# Editing a minibinder against Klebsiella pneumoniae CbiG

The target was the cobalamin biosynthesis protein CbiG from Klebsiella pneumoniae.

Target sequence: MVAGIGCRRDTPCALLSTLLDRQLAAQRLDPLALKAIGSVSLKANEPGLRQLAHRCRVPFETFSAEALREHEHRFPASSFVRETVGVGSVSGPVAWLLSQGNLSGETLREQGVTITLGVTH

Starting binder sequence: GYEEAEAFIRKNFPGLLDMLPPEEADLLIETMGEKMKKARENPNDPKVQEEYRKALKKMRKYYEKYKKEYEEAMKNGDPSFPYN

In silico complex, binder last:
Amino acid sequence: MVAGIGCRRDTPCALLSTLLDRQLAAQRLDPLALKAIGSVSLKANEPGLRQLAHRCRVPFETFSAEALREHEHRFPASSFVRETVGVGSVSGPVAWLLSQGNLSGETLREQGVTITLGVTH
Amino acid sequence: GYEEAEAFIRKNFPGLLDMLPPEEADLLIETMGEKMKKARENPNDPKVQEEYRKALKKMRKYYEKYKKEYEEAMKNGDPSFPYN
């Protein structure tokens, strides 16, 4: 399994971990099956995401806004941020890139966090 | 950085950050912060300054459009906004 994650600056690792565990449990997936987490390159130094990856013992991968933009049309996002930033959805396109298009379940959107799961293999 | 960009957006685009989903508001602030930093670090580079002005003009255009859409969605109680 892989997880694409979008979040606000300074989102605590505890919140990210809680929401990730809930998303995995909702899809009846073992958290130990997680192989990677990812986000947009703007979040490369986000402490909560880096801590989450370390605690899960998985790589943290980031993707440029341009790389995500090629997959934005598959996922909901506000037109404002899509047009002005160039990427309005993070979790979905990241999960798409990490899983080569093999998504699992719906995107979780809660407390400023978005999580989309994908299947590797 | 981030705090400066947030203050700038709240001053120049009133209500915008409160009308956006929280994670998208965060992306906007971080992106604007990077553009403001680049413009500040390159004050005599006309290409960098023009790129910054173009980005602000684009934000103004889409802010006016989004504000209208937000107000219509709130008037109609549309639960799918802004993701329709």
């Amino acid at each position: 399994m892989v997880a694409g994650i979008g979040c606000r600056r300074d989102t605590p690792c505890a919140l990210l971990s809680t929401l990730l565990d809930r998303q995995l449990a909702a899809q009846r997936l073992d958290p130990l099956a997680l192989k990677a987490i990812g986000s947009v390159s703007l979040k490369a130094n986000e402490p909560g995401l880096r801590q989450l990856a370390h605690r899960c013992r998985v790589p943290f991968e980031t993707f440029s806004a341009e790389a995500l933009r090629e997959h934005e049309h598959r996922f909901p996002a506000s037109s404002f941020v899509r047009e002005t930033v160039g990427v309005g959805s993070v979790s979905g396109p990241v999960a798409w890139l990490l899983s080569q298009g093999n998504l699992s379940g719906e995107t979780l959107r809660e407390q400023g966090v978005t999580i989309t799961l994908g299947v590797t293999h | 950085g981030y705090e400066e960009a947030e203050a700038f957006i709240r001053k120049n685009f009133p209500g915008l950050l409160d009308m956006l989903p929280p994670e998208e508001a965060d992306l906007l602030i971080e992106t604007m912060g990077e553009k403001m930093k680049k413009a500040r670090e390159n004050p005599n580079d006309p290409k960098v300054q023009e790129e910054y002005r173009k980005a602000l003009k684009k934000m103004r255009k889409y802010y006016e459009k989004y504000k209208k859409e937000y107000e219509e969605a709130m008037k109609n109680g549309d639960p799918s906004f802004p993701y329709n």

All structures and effects here came from comparing predicted interfaces, and none was measured.

Round 1. The edit D26->E lengthened an aspartate in binder helix 2 that lay against target R8 and R9, hydrogen-bonded to the R9 backbone and formed a salt bridge with target K43. The variant was expected to be a weaker binder than the start. The glutamate paired with the R9 side chain but gave up the backbone bond and the K43 bridge, suggesting that the same charge fitted less well with an extra carbon.

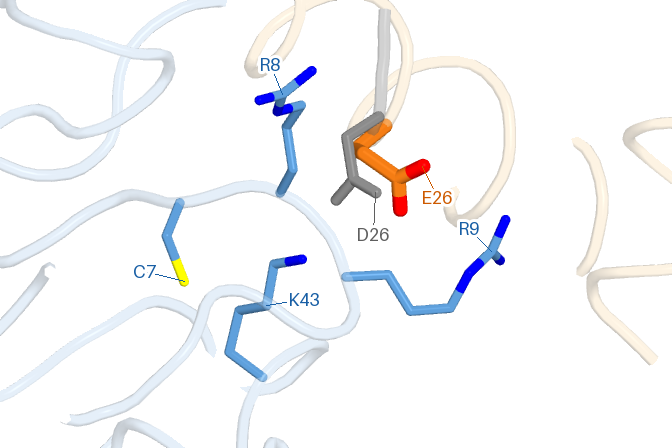
D26->E near target R8, R9 and K43, with the old side chain gray, the new one orange and target residues blue. Dashes in these pictures mark polar contacts in a single prediction; the discussion ignores those that don't recur across predictions.

Round 2. Y66->R replaced a helix 3 tyrosine that rested on target F80. This was predicted to be damaging. The arginine found no lasting partner, the binder shifted, and binder L16 also lost touch with F80. An aromatic ring probably covered that phenylalanine better than a flexible, charged chain could.

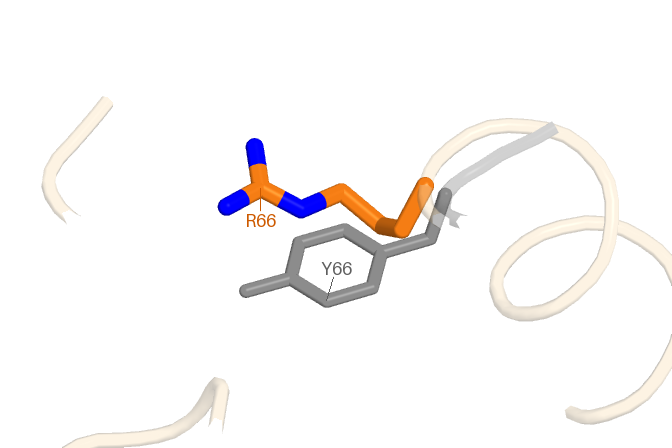
Y66->R, with the old binder laid onto the new pose and no target residue close enough to draw.

Round 3. In E3->W + E30->T + Y63->V, the two glutamates had formed salt bridges with target R9 and K43 respectively, while the tyrosine only grazed target F80. A much weaker binder was expected. The variant could not be placed reliably on the target. Losing two charge pairs was a plausible cause, though no single edit could be blamed.

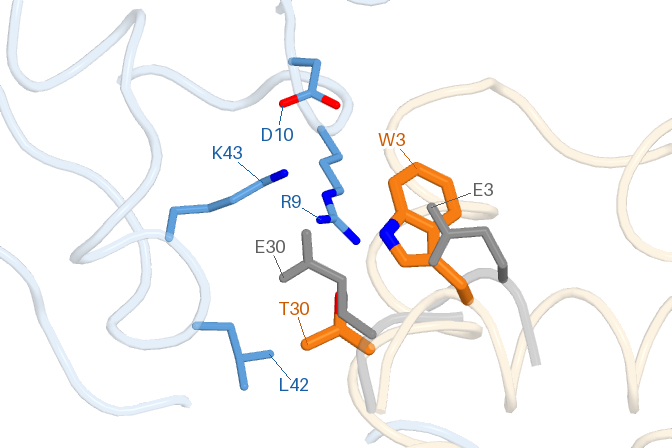
E3->W and E30->T near target R9, D10, L42 and K43.

Round 4. Y2->D + D26->E changed two neighbors of target R9, the helix 1 tyrosine leaning on it and the aspartate bonded to its backbone. The pair was predicted to be damaging. Its binding position was uncertain, leaving no new contacts to interpret. D26->E had already fared poorly alone, and the added acid did not rescue it.

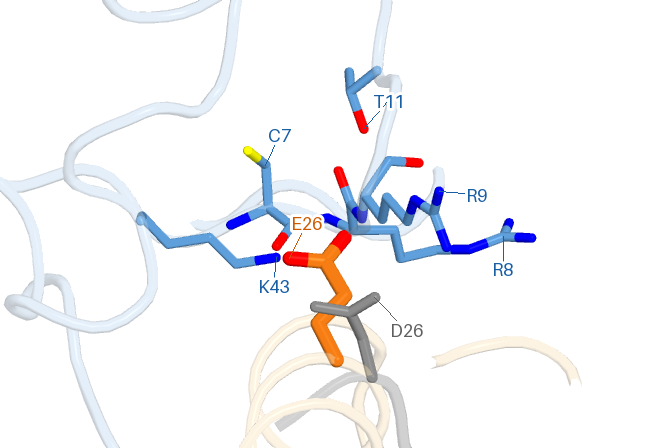
D26->E near target R8, R9 and K43, with the variant laid onto the earlier pose.

Round 5. E24->H + L27->F altered helix 2, where E24 hydrogen-bonded to the side chain and backbone of target S78, and L27 brushed a nonpolar target patch including L42, V85 and V87. The result was expected to be a weaker binder. No dependable arrangement emerged, so lost serine bonds and crowding by the phenylalanine both remained guesses.

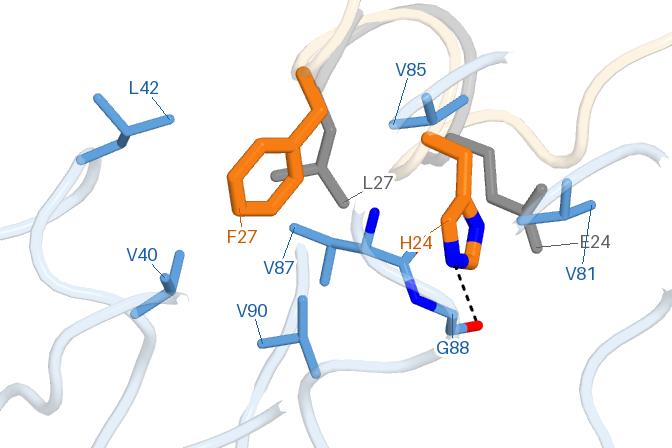
E24->H and L27->F near target L42, V81, V85 and V87.

Round 6. E24->H + D26->E + Y62->A changed the acids bonded to target S78 and R9, along with a helix 3 tyrosine covering target F80, E83 and T84. The combination was predicted to be damaging. The histidine bonded to the target G88 backbone instead of S78, the glutamate kept the K43 bridge but missed the R9 backbone, and the alanine reached only F80. Any of these losses might have mattered.

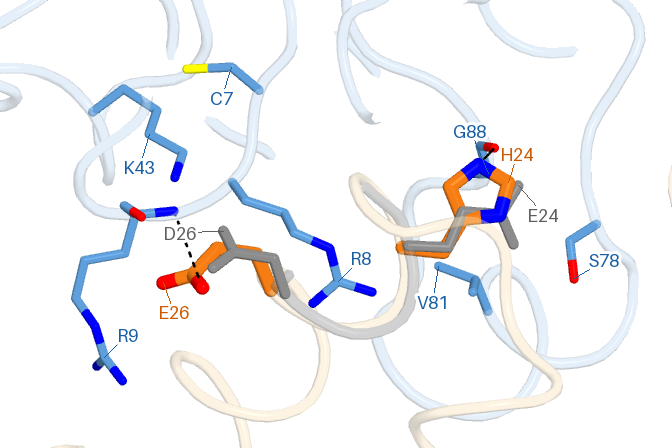
E24->H and D26->E near target R9, K43, S78 and G88.

Round 7. K58->Q replaced a helix 3 lysine that hydrogen-bonded to the backbone of target E83. This lone edit was predicted to be severely damaging, and the complex could no longer be modelled with confidence. Because E83 lay near the end of a target helix, where backbone carbonyls tend to be exposed, a long, positive side chain may have suited the spot.

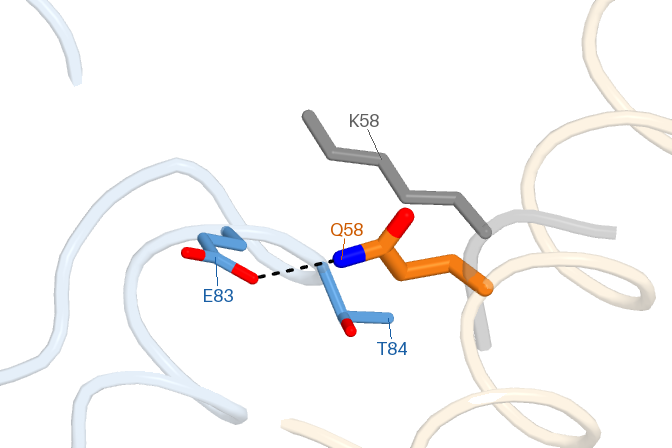
K58->Q beside target E83 and T84.

Round 8. E23->D + P79->E shortened a helix 2 glutamate that paired with target R109 and touched T114, and replaced a loop proline with no stable contact. The variant was expected to be a stronger binder and displaced the start as the running best. In a shifted pose, the aspartate hydrogen-bonded to target T114 and the backbone of V90 and S91, while binder E79 found no partner. That pointed toward the aspartate, but the edits were never separated.

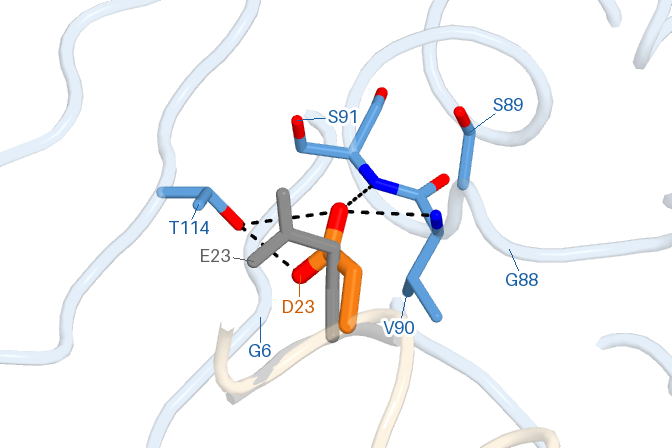
E23->D near target S89, V90, S91 and T114, with the old binder laid onto the new pose.

Round 9. K35->R exchanged a helix 2 lysine that had no regular target partner. It was predicted to be advantageous and was carried forward. The arginine hydrogen-bonded to the backbone of target T84, and binder K58 regained its bond to the target E83 backbone. Arginine's longer reach and several hydrogen-bond donors probably helped it engage the end of that target helix.

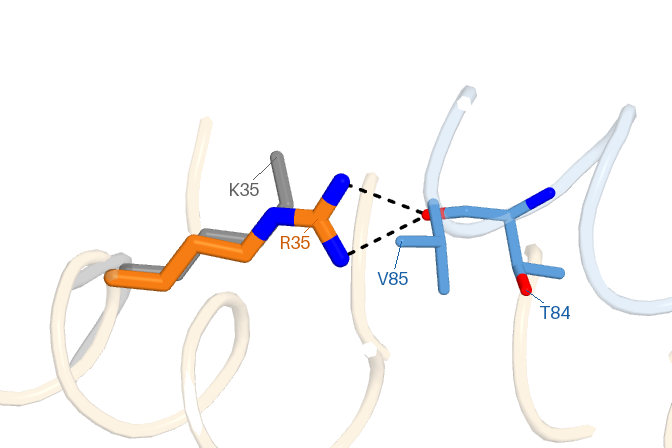
K35->R beside target T84 and V85.

Round 10. A55->S + N76->R changed two helix 3 residues, neither in steady contact with the target. The design was expected to be a weaker binder than the running best. The new side chains made no lasting contacts either, so the interface offered no explanation.

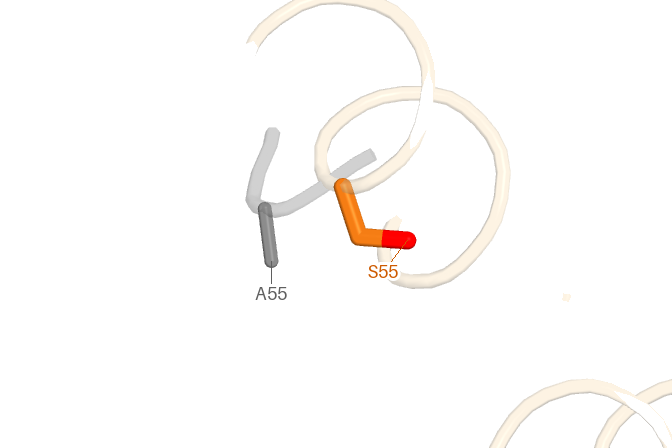
A55->S, with no target residue close enough to draw.

Round 11. Before Y2->E + E30->K + T31->Y, the tyrosine touched target L42, the glutamate bonded to the backbone of target L42 and A65, and the threonine bonded to target R69 and touched V85. The set was predicted to be highly damaging. Binder E2 gained a salt bridge to target R9 and binder Y31 still met V85, but binder K30 sat near target K43, and binder R35 lost its backbone bond. Repulsion between the lysines may have contributed.

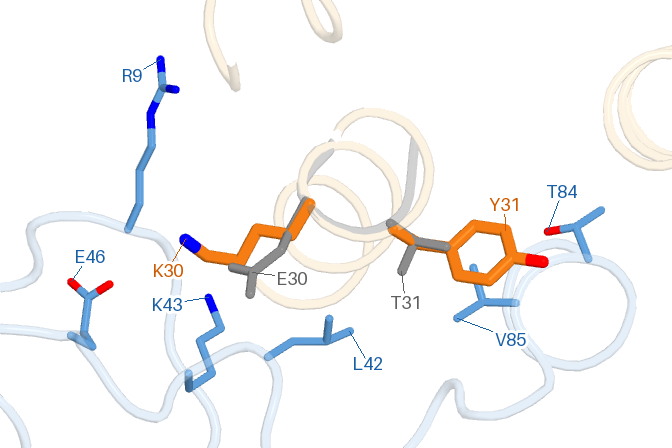
E30->K and T31->Y near target L42, K43 and V85, with the old binder laid onto the new pose.

Round 12. D23->E + L27->V + Y83->E altered the aspartate bonded to target V90, S91 and T114, a leucine lying across target A65 and V87 through V90, and a loop tyrosine on target P76 and A77. The variant was expected to be a far weaker binder. Binder E23 kept those hydrogen bonds and added a bridge to target R109, whereas the valine reached only V87 and binder E83 had no steady contact. Lost packing therefore seemed the likelier cause.

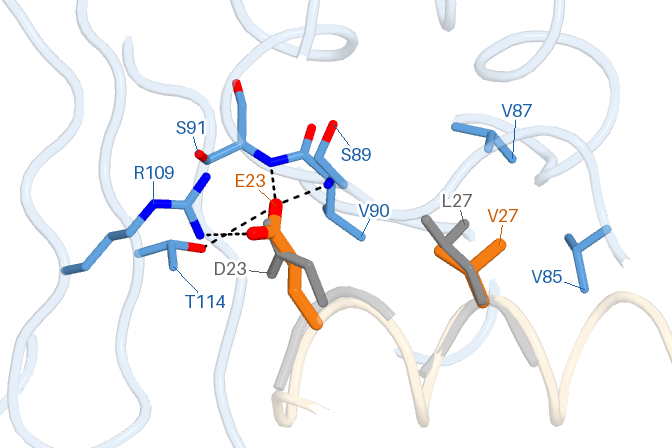
D23->E and L27->V near target V87, V90, S91, R109 and T114.

Round 13. In Y2->L + A25->M + E69->R, the tyrosine had rested on target L42, the alanine had no stable partner, and the glutamate skimmed target S79. Together the edits were predicted to be very damaging. Yet the leucine still met L42, the methionine grazed target R8, and the arginine hydrogen-bonded to S79. These contacts did not account for the drop.

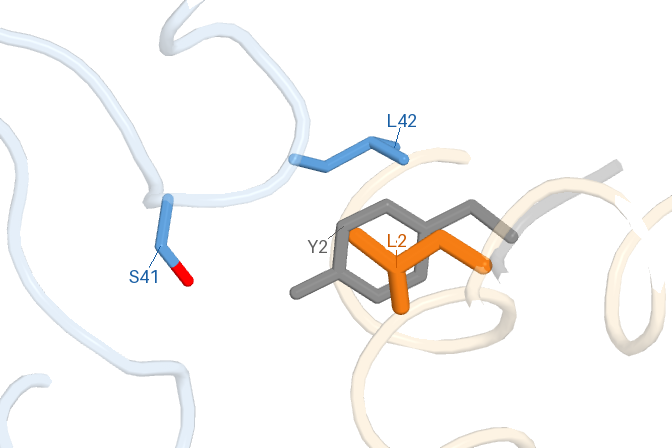
Y2->L beside target S41 and L42.

Round 14. L16->V + P43->K + A55->S trimmed a loop leucine on target F80 and changed two residues without lasting target contacts. The trio was predicted to be advantageous and joined the running best. The valine still touched F80, and the other two stayed unengaged. Elsewhere, binder D26 settled against target R9 and binder E30 regained its bridge to target K43, while binder D23 lost its bond to target T114. A subtle reseating may have helped, but no one edit could be credited.

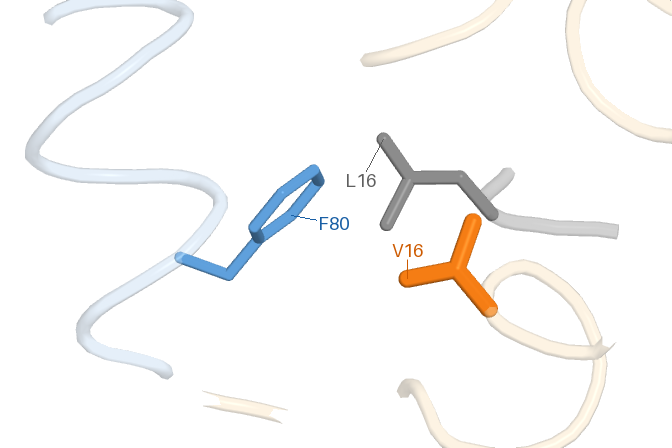
L16->V beside target F80.

Round 15. E34->R + R35->N changed helix 2 neighbors that touched target L42 and bonded to the target T84 backbone, respectively. A weaker binder was expected. The new arginine kept the L42 contact, but the asparagine made no bond, and binder L27 and L28 lost some packing. Asparagine was probably too short, consistent with round 9.

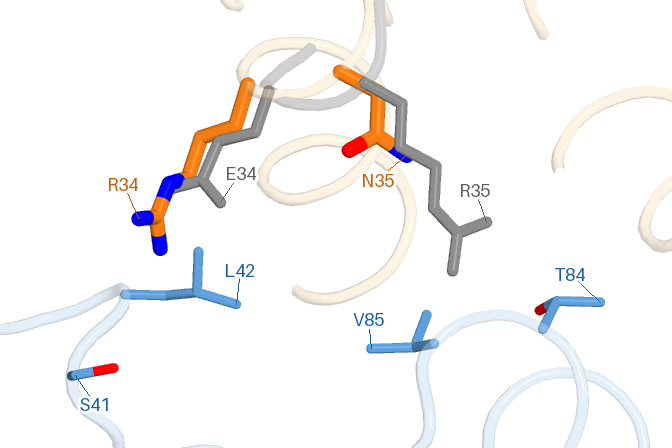
E34->R and R35->N near target L42, T84 and V85.

Round 16. K58->M put an uncharged chain of similar size in place of the lysine bonded to the target E83 backbone. It was predicted to be strongly damaging. The methionine lay against target T84 but could not donate the hydrogen bond. Taken with round 7, this suggested that neither bulk nor a neutral polar group could replace the lysine's charged tip.

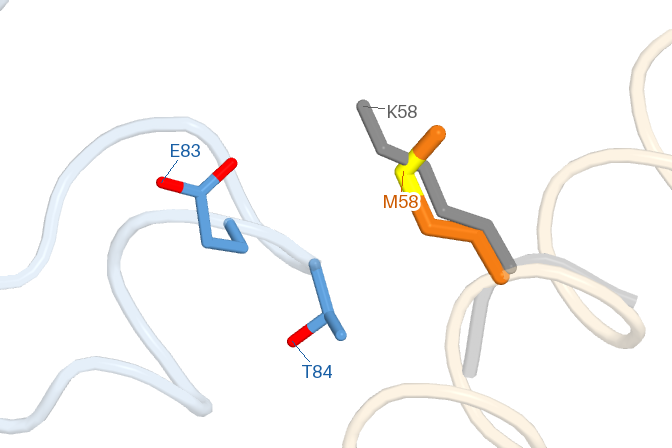
K58->M beside target E83 and T84.

Round 17. R35->Q + Y62->E replaced the arginine bonded to target T84 and the tyrosine covering target F80, E83 and T84. The result was expected to be a weaker binder. The glutamine lost the bond, and the glutamate kept the tyrosine's neighbors but brought negative charge close to target E83. Either cost might have outweighed a new salt bridge from binder K58 to that same residue.

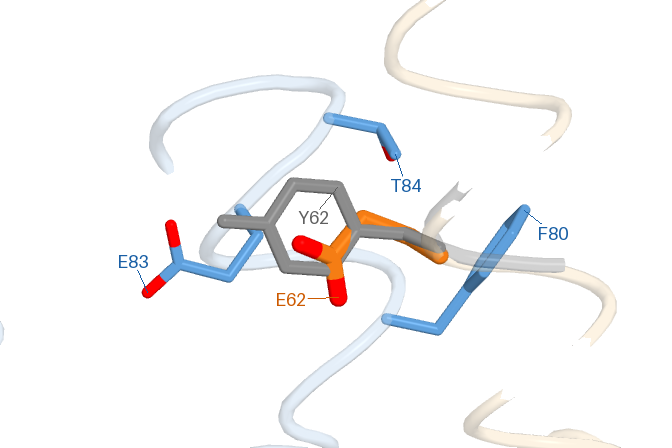
Y62->E near target F80, E83 and T84.

Round 18. P22->G + L27->I changed a helix 2 proline set against target R8 and G112, and the leucine touching target V87 and G88. This pair was predicted to be severely damaging. The glycine scarcely reached the proline's partners, and the isoleucine kept only V87, as valine had in round 12. A looser backbone and branching close to the main chain were both plausible causes.

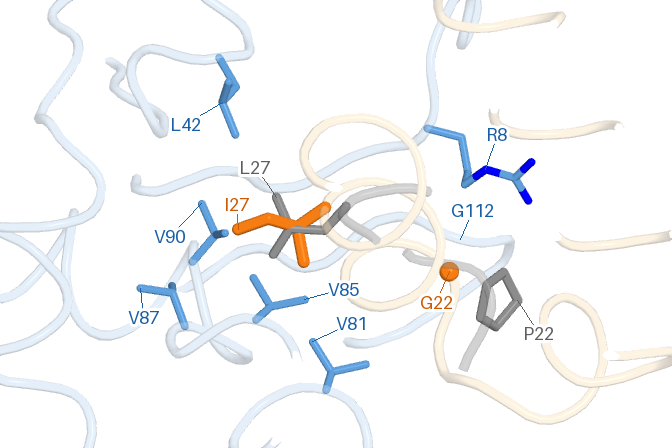
P22->G and L27->I near target R8, V85, V87 and G112.

The overall best design came from round 14 and carried L16->V + E23->D + K35->R + P43->K + A55->S + P79->E. Its interface was modelled with confidence, and it was expected to be a much stronger binder than the start.

Final binder sequence: GYEEAEAFIRKNFPGVLDMLPPDEADLLIETMGERMKKARENKNDPKVQEEYRKSLKKMRKYYEKYKKEYEEAMKNGDESFPYN

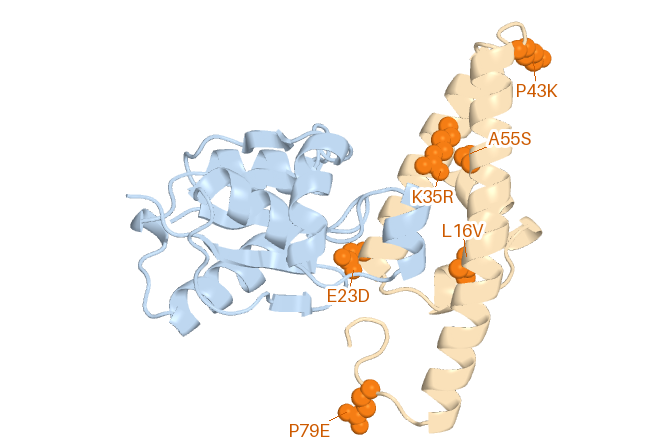
The whole final complex, with the target pale blue, the binder pale orange and side chains differing from the start as orange spheres.

The predictions favored a binder that offered positive hydrogen-bond donors to the backbone of target E83 and T84, namely lysine at binder position 58 and arginine at 35, both supported by single edits. They also favored nonpolar cover for target F80, supplied by binder V16, L20, L28, Y62 and Y66. Facing target R9 and K43, the preferred binder residues were a short aspartate at 26 and, less certainly, glutamate at 30.

Combined edits gave more tentative support to binder E24 for bonding to target S78, and to binder P22, L27 and Y83 for packing. Binder D23 arrived with a predicted gain but had no steady contact in the final model, so its role remained open. The predictions argued against neutralizing binder position 58, lengthening 26 or putting arginine at 66. With less certainty, they also disfavored shortening 35, placing valine or isoleucine at 27, and bringing like charges close to target K43 or E83.